Designing a minibinder against a Rhodocollybia butyracea lectin domain

The target is a ricin B lectin domain-containing protein from the fungus Rhodocollybia butyracea, and the sequence used here may be just one domain of it.

Target sequence: MPGPESGVYIITSLCGQGGTVGVPNPTNPSRPPQSEPLVTVPHDFLQNKWHIFRSLQDGPYMITSVSSFYMLTGVQDDNSVIATNDRTESAEWEITGFDNQAPDLYVIHRSRGSQAWTVEAEQTPETQSPITVSTLQLDENLPPKPTQLFKFSRLD

The binder is a 63-residue miniprotein that starts from this sequence: MTEKELEKKTSKILKKYKNASPKDPELRKELEKLEKDLQEISPNGKVRVWKNKEGKLMVMFEL

The two are predicted to dock like this:
Amino acid sequence: MPGPESGVYIITSLCGQGGTVGVPNPTNPSRPPQSEPLVTVPHDFLQNKWHIFRSLQDGPYMITSVSSFYMLTGVQDDNSVIATNDRTESAEWEITGFDNQAPDLYVIHRSRGSQAWTVEAEQTPETQSPITVSTLQLDENLPPKPTQLFKFSRLD
Amino acid sequence: MTEKELEKKTSKILKKYKNASPKDPELRKELEKLEKDLQEISPNGKVRVWKNKEGKLMVMFEL
């Protein structure tokens, strides 16, 4: 399945009660943060909007926080997915469609690997559960687990 | 101008200049044109370019 068109999106985790992917509010709004974890947040949260961009026609995606700081996404050594202002720490992503009958559902994984965005805990929108990477299940006969499925809702 | 058209233009620039420095003057001229195109749909838009740690030329839009 083809990935999403480039654009601005809200990304909703299918794990639990379906929080959106965002970054916590900064503790000091006058300073850009160096790095922030990606976590689940409520649907009306200010920092839950993402620019999805594919700069090569068949290439991987960049995923960027739509905020005053425009942070790129990457992965820390502990497998946490982060937003960072250090462009050298950014990752390229593959965003792969699941099913023709669910065209807005995707798996997000490293462009050269099987480490996929994952929400492990059952969660409510009020609980900030971390987004991590873990191995995507590669069994063609099984659908991806809800812990690794995300709904993309286009805003622009 | 659409974001899909911006994608296509960005792809052509990255293919042509894949071995260039981010500071290459011909690349910078092309990125300035791209930034003006971006500003038709996002008036404060900026185009950012850098090399990642593997030496690949990367482009990002600030909207």

The site is a patch of strands and loops around target H51, F53 and M62, with the charged R87 and E92 toward one side. The binder meets it with its first helix and two strands. All structures and outcomes here are computed, so each verdict reflects a model's view of the interface and has no laboratory measurement behind it. Each mutant is made from the working design, the best one so far, and compared with it. Changes always refer to binder residues.

Swapping in W50Q is predicted to leave a much weaker binder. In the starting design, W50 sits on the first strand and lies against target M62, L72 and R87. With glutamine there, the model cannot place the binder reliably. An indole ring can cover nonpolar side chains and the flat face of an arginine at once, and a smaller, polar amide probably cannot. W50 stays.

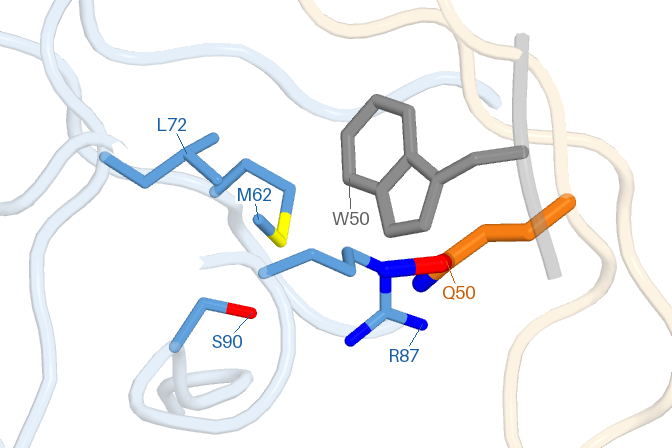
W50Q beside target M62, L72, R87 and S90, with the old side chain gray, the new one orange and the target's residues blue, as in all the close-ups. These views use one predicted model apiece and draw its polar contacts as dashes; some don't hold up in repeat predictions, and the text doesn't count them.

Together, K56R, M58F and F61I leave the predicted hold on the target about as it was. All three lie on the second strand. Arginine keeps the lysine's salt bridge to target E92 but brings its positive charge near target R112. Phenylalanine covers target M62 and E92 as methionine did. Isoleucine still rests on target H51 and F53, and adds a backbone hydrogen bond to H51. Each replacement does roughly the old job, though small gains and losses could be cancelling. None is kept.

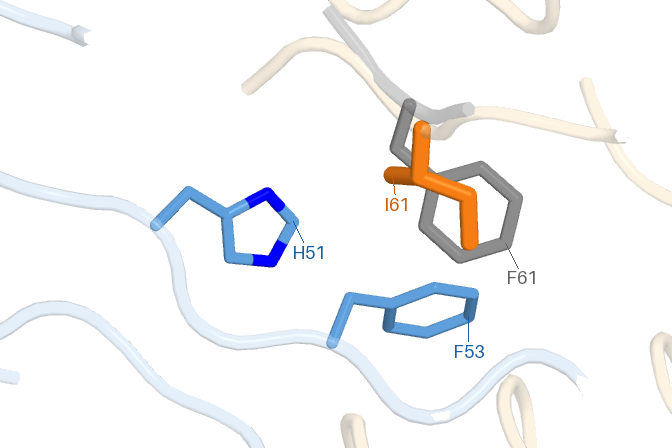
F61I with target H51 and F53.

Applied to this binder, M60W is predicted to be highly detrimental. M60, on the second strand, lies against target L72, and the tryptophan mutant has no dependable docking arrangement. A flexible methionine may fit a space that a large, rigid ring cannot, so M60 remains.

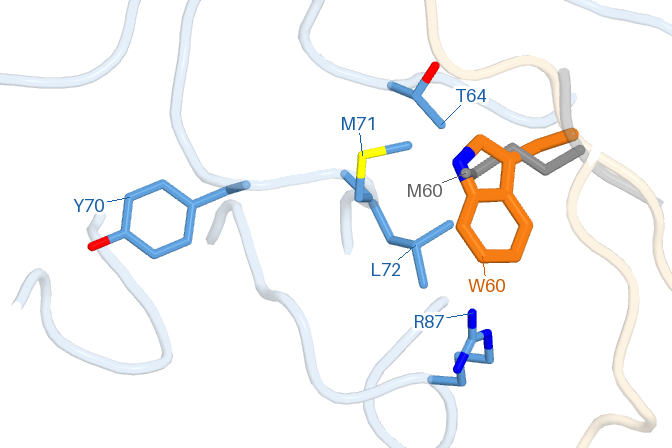
M60W among target T64, Y70, M71, L72 and R87.

With T10L and D24Y, predicted affinity is diminished. T10, on the first helix, touches target F53 and S55, while D24 is in a loop with no lasting target contact. The mutant's placement is uncertain. Leucine may be too long for the threonine's spot, but the loop change could also matter, and both are dropped.

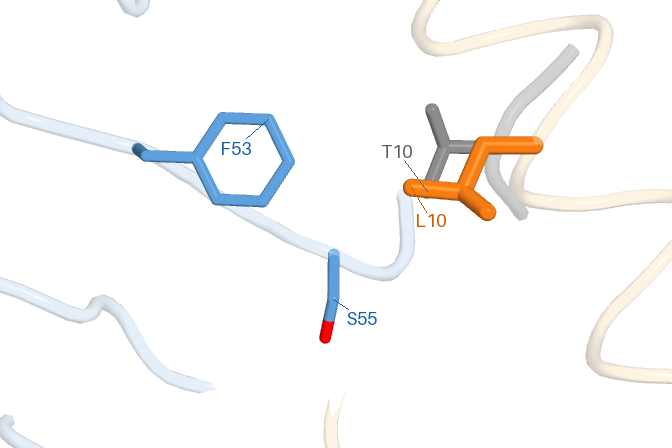
T10L next to target F53 and S55.

Swapping in K15R and V59A is expected to give an about equally good binder. Position 15, on the first helix, goes from grazing target L56 to grazing Q57. Position 59, on the second strand, goes from brushing target F53 and M62 to brushing S55 and M62. Elsewhere, binder M60 picks up target Y70, and binder K56 loses its packing against target E92. These look like minor trades, and the working design is unchanged.

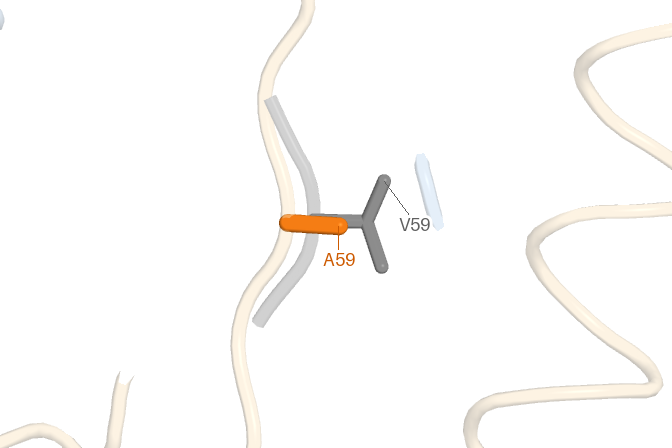
V59A, with no target residue near enough to be drawn.

V59N and L63M leave the modelled hold much looser. V59 makes only glancing contact, and L63, at the binder's C-terminus, rests on target H51. The model finds no convincing complex for the pair. Since alanine is tolerated at 59 in the previous mutant, losing valine's bulk is an unlikely explanation. A polar asparagine may disturb the strand, or methionine may suit the terminus poorly. Neither is carried forward.

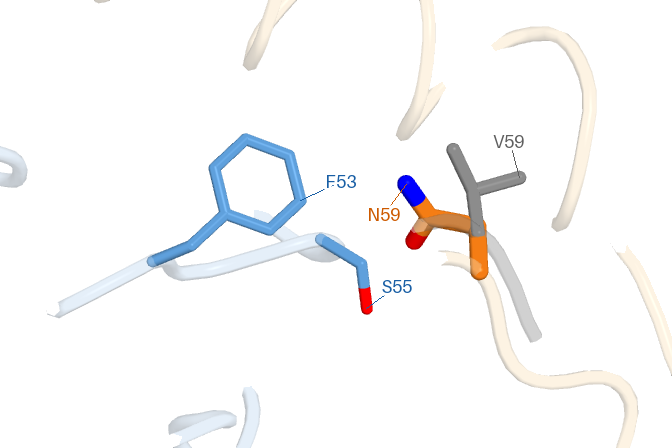
V59N near target F53 and S55.

E3D with E7K is predicted to be strongly detrimental to binding. Both glutamates are on the first helix. E3 touches target S6 and hydrogen-bonds to H51, though it sits near the like-charged target D156. E7 hydrogen-bonds to target S6 and lies against R54. The mutant does not settle on the target. Aspartate may fall short of H51, and lysine would put a positive charge by R54, so either could be responsible. Both are discarded.

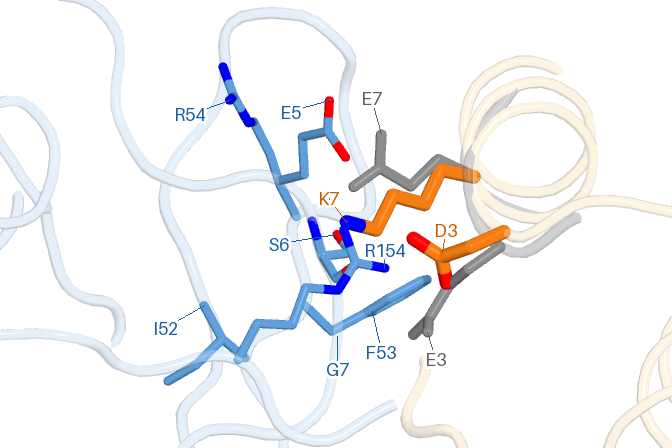
E3D and E7K laid onto the earlier design's pose, with target E5, S6, G7, I52, F53, R54 and R154.

With L14F, predicted affinity is retained. The leucine, on the first helix, leans on target L56, whereas the phenylalanine only skims S55 and L56. Meanwhile binder E3 gains contact with target G7, and binder V59 with target F53. The larger ring seems to redistribute contact without a net gain, and it is not adopted here.

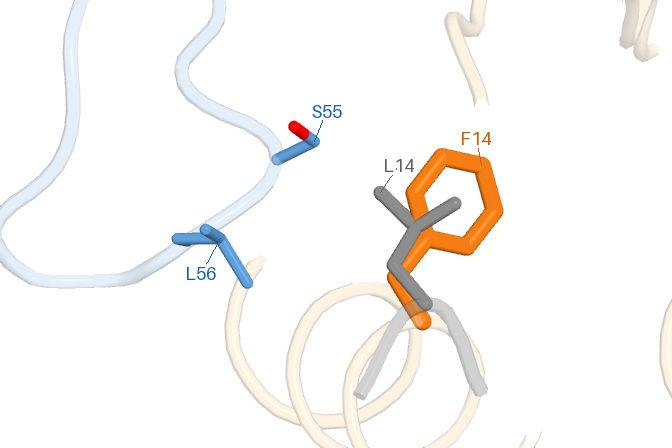
L14F beside target S55 and L56.

Swapping in L14F, N19D and L63I is predicted to make a stronger binder. F14 again only skims target L56, and loop position 19 has no steady target contact before or after. I63 keeps the leucine's contact with target H51 and also reaches V66, a natural partner for a branched nonpolar side chain. Because L14F alone is neutral, the gain presumably needs one or both of the other changes. I63 offers the most visible explanation, but it is not tested alone. All three enter the working design.

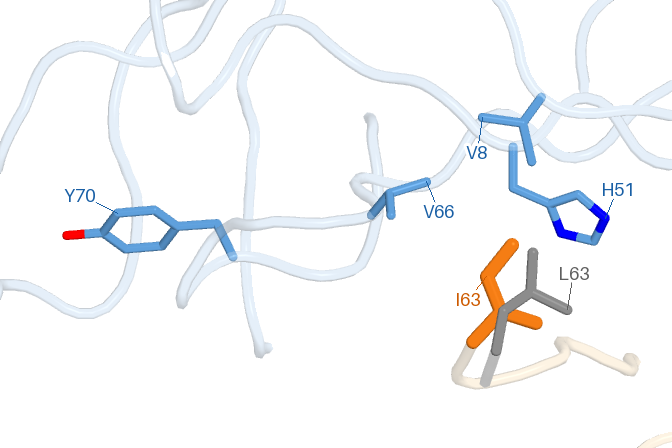
L63I with target V8, H51, V66 and Y70.

K15A and V49S leave the predicted hold far looser. K15 now lies against target L56, and V49, on the first strand, just brushes target R87. No reliable binding geometry emerges for the mutant. Alanine removes the lysine's long nonpolar stem, and serine favors strands less than valine does, so the cause could lie at the interface or in the binder's own fold. Both changes are rejected.

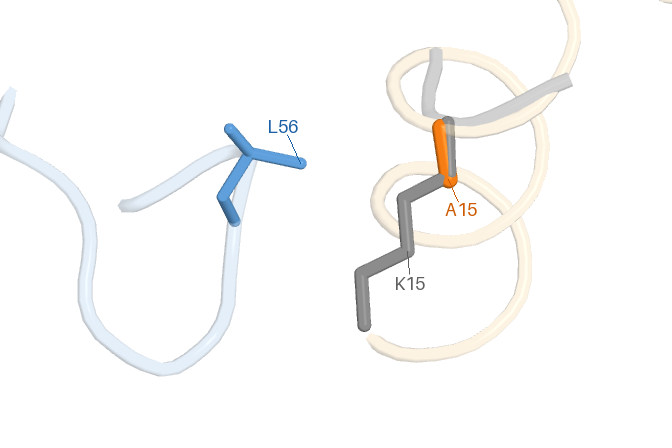
K15A laid onto the earlier design's pose, with target L56.

Applied to the working design, F61Y is predicted to be very harmful to binding. F61 sits against target H51 and F53, and one added hydroxyl leaves the model unsure where the binder goes. Given that isoleucine is tolerated here in an earlier combination, the spot may accept different nonpolar shapes while lacking room or a partner for a polar tip. F61 stays.

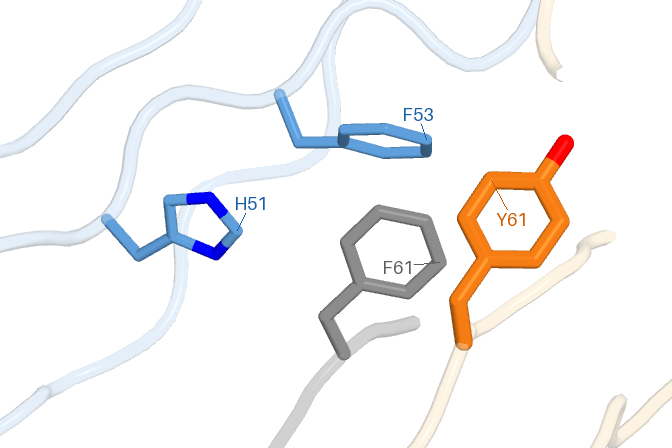
F61Y against target H51 and F53.

With V59I, computed affinity is sharply diminished. V59 only grazes target F53, S55 and M62, yet one extra carbon leaves the complex poorly defined. Those light contacts do not explain so large a loss. Tight space is a plausible reading, since the mutant with alanine holds up and those with asparagine or isoleucine do not. Valine is retained.

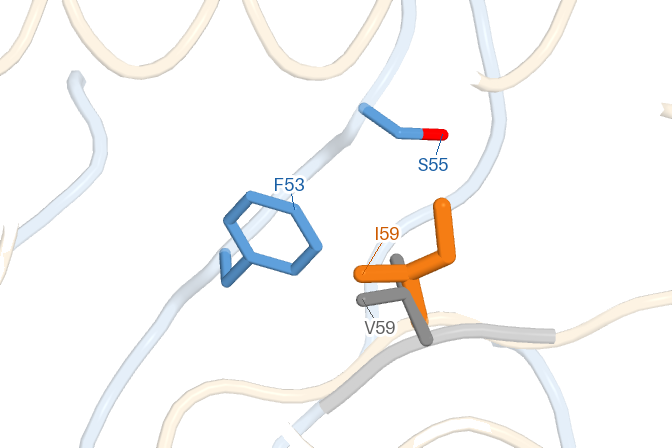
V59I near target F53 and S55.

Swapping in F14M, K56H and E62I is expected to leave a far weaker binder. Beforehand, F14 skims target L56, K56 forms a salt bridge with target E92, and E62, on the second strand, touches target M71. The mutant cannot be positioned with confidence. Histidine is shorter than lysine or arginine and mostly uncharged, so it probably gives up the salt bridge, although the other changes may share the blame. None is kept.

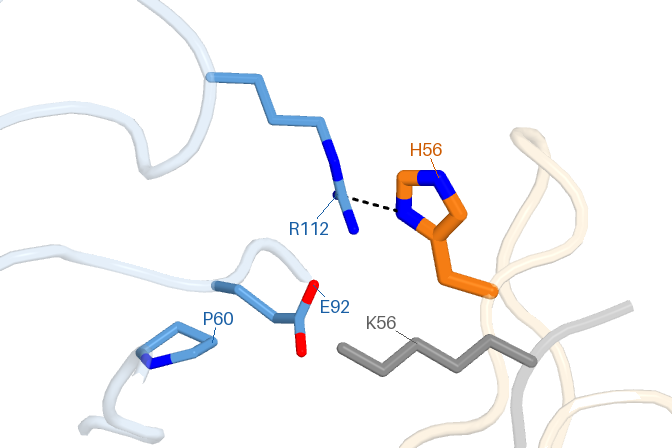
K56H with target P60, E92 and R112.

W50G and F61Q leave the modelled hold much looser. They remove the ring that covers target M62, L72 and R87 and the ring that meets target H51 and F53, and no trustworthy complex results. This agrees with the earlier single changes at both positions, but it cannot show how much each contributes. Both rings remain.

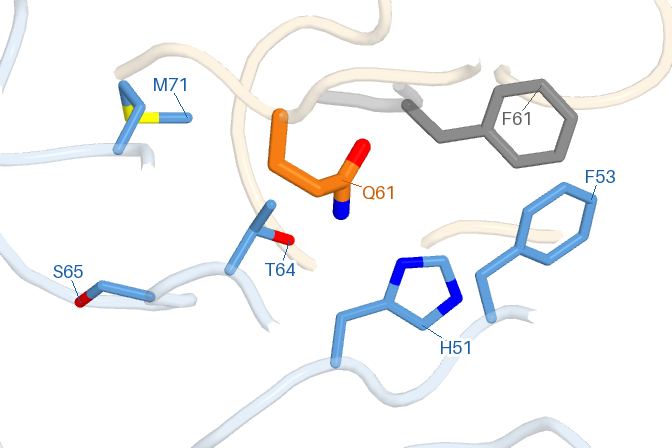
F61Q laid onto the earlier design's pose, with target H51, F53, T64, S65 and M71.

Applied to this binder, E3W is predicted to be highly beneficial. The glutamate touches target S6 and G7 and hydrogen-bonds to H51. Tryptophan spreads across target S6, G7, V8, H51 and F53, and hydrogen-bonds to D156 instead. A broad ring can lie close over a glycine, and the indole NH can donate to an aspartate that a glutamate would repel, which likely explains the gain. Elsewhere, binder V59 settles onto target F53, binder M58 loses contact with target M62, and binder R48 is no longer close to the like-charged target R87. W3 joins the working design.

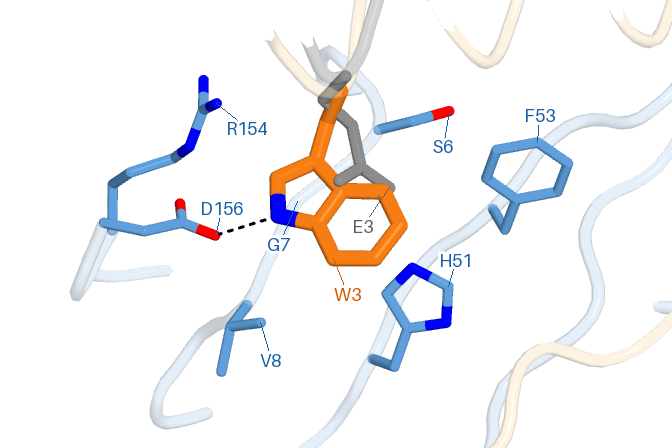
E3W with target S6, G7, V8, H51, F53, R154 and D156.

With W3Y, predicted affinity is diminished. Tyrosine still covers target S6, G7, H51 and F53, but it misses V8 and hydrogen-bonds to H51 in place of D156. Binder E7 gains contact with target F53, which does not make up the difference. An aromatic ring evidently fits, while tryptophan's greater area or its bond to D156 seems to add something more. W3 is kept.

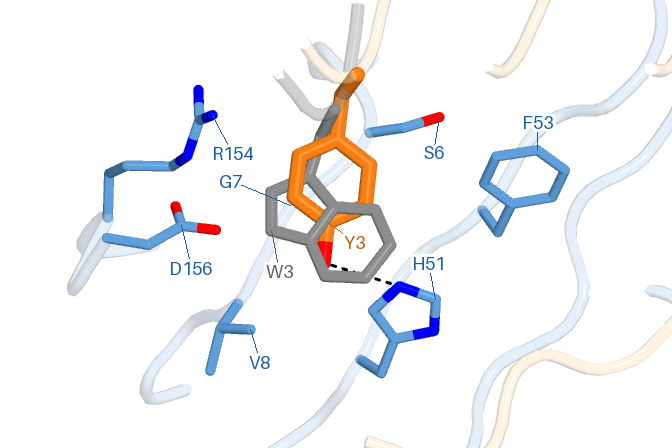
W3Y with target S6, G7, V8, H51, F53, R154 and D156.

Swapping in Q39N and R48Q is predicted to give a stronger binder. Position 39, on the second helix, makes no lasting target contact in either form. R48, on the first strand, only brushes target R87, whereas Q48 hydrogen-bonds to it, and binder E7 also comes to rest on target F53. Offering a neutral acceptor to an arginine, in place of another positive charge, is the likelier source of the gain, though the two changes are not separated. Both are carried forward.

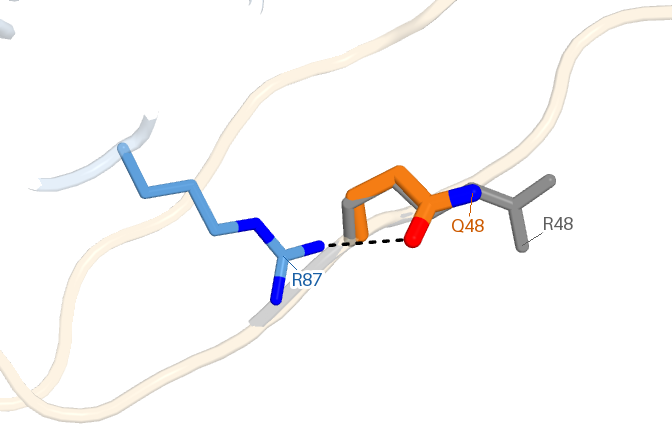
R48Q beside target R87.

W3L, M58Y and F61L leave the predicted hold far looser. In the working design, W3 and F61 both meet target H51 and F53, and M58 lies on target M62 and E92. The mutant finds no well-defined seat. Leucine at 3 cannot make the hydrogen bond to target D156, and shrinking both rings probably uncovers much of their shared patch. The tyrosine's part is unknown, and all three are dropped.

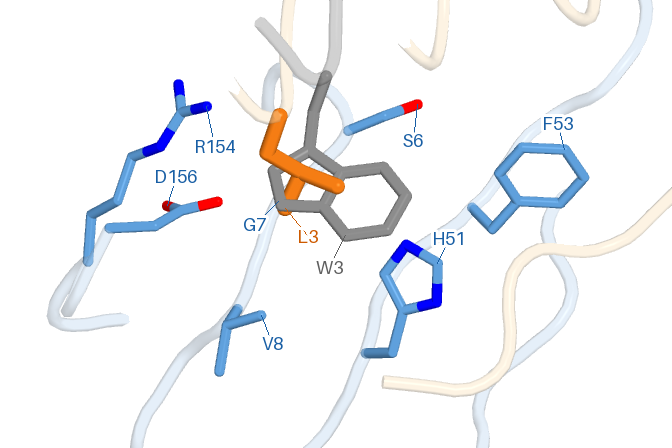
W3L with target S6, G7, V8, H51, F53, R154 and D156.

Applied together, W3R, K4R and F14H are predicted to be severely detrimental. All are on the first helix, where K4 has no steady target contact and F14 now rests on target S55. The mutant's position on the target is unresolved. Arginine at 3 could in principle pair with target D156, but it lacks the indole's broad surface. That loss is a reasonable suspect, although the changes cannot be judged individually. The working design stands.

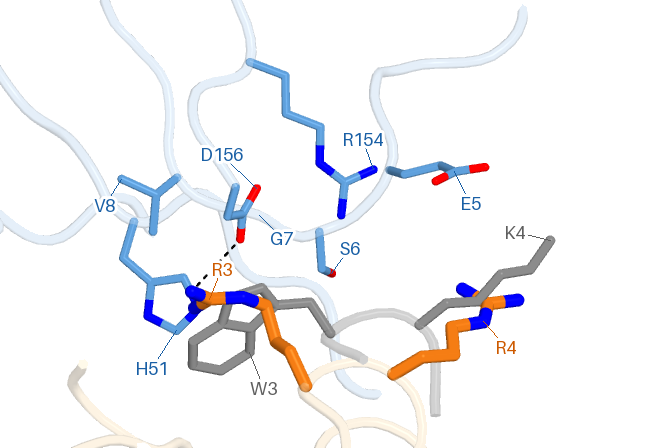
W3R and K4R with target E5, S6, G7, V8, H51, R154 and D156.

The best design overall carries E3W, L14F, N19D, Q39N, R48Q and L63I. It is predicted to bind much better than the starting design, and its interface is modelled with confidence.

Final sequence: MTWKELEKKTSKIFKKYKDASPKDPELRKELEKLEKDLNEISPNGKVQVWKNKEGKLMVMFEI

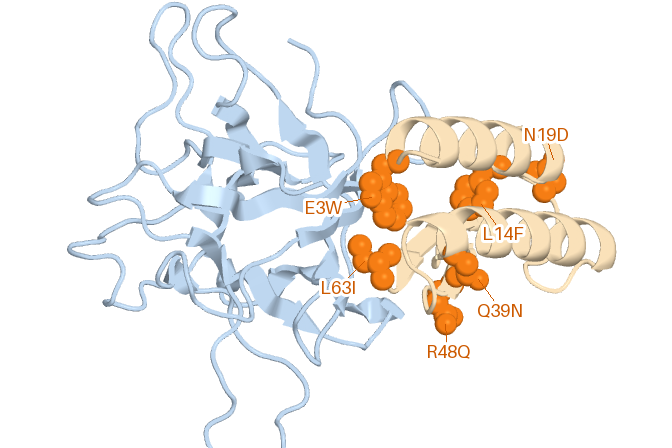
The whole final complex, with the target pale blue, the binder pale orange and the side chains that differ from the start shown as orange spheres.

The predictions favor a binder that covers target H51 and F53 with well-fitted, largely nonpolar side chains. Tryptophan is the best residue tried at binder position 3, where it also spans target S6 and G7 and hydrogen-bonds to D156. Phenylalanine suits position 61, and isoleucine at 63 extends the patch to target V66. Along the strands, the model favors W50 over target M62 and R87, a flexible M60 against target T64, M71 and L72, and a side chain no larger than valine at 59.

Around these, the favored design pairs a positive residue at 56 with target E92 and a neutral Q48 with target R87. It also keeps E7, T10 and the backbone of S11 against the target's S6 and F53 to L56 region, although support for these polar positions comes from combined changes or from contacts alone. The predictions argue against replacing the tryptophans, adding a hydroxyl at 61, or adding bulk at 59 or 60, even where the existing contact looks slight.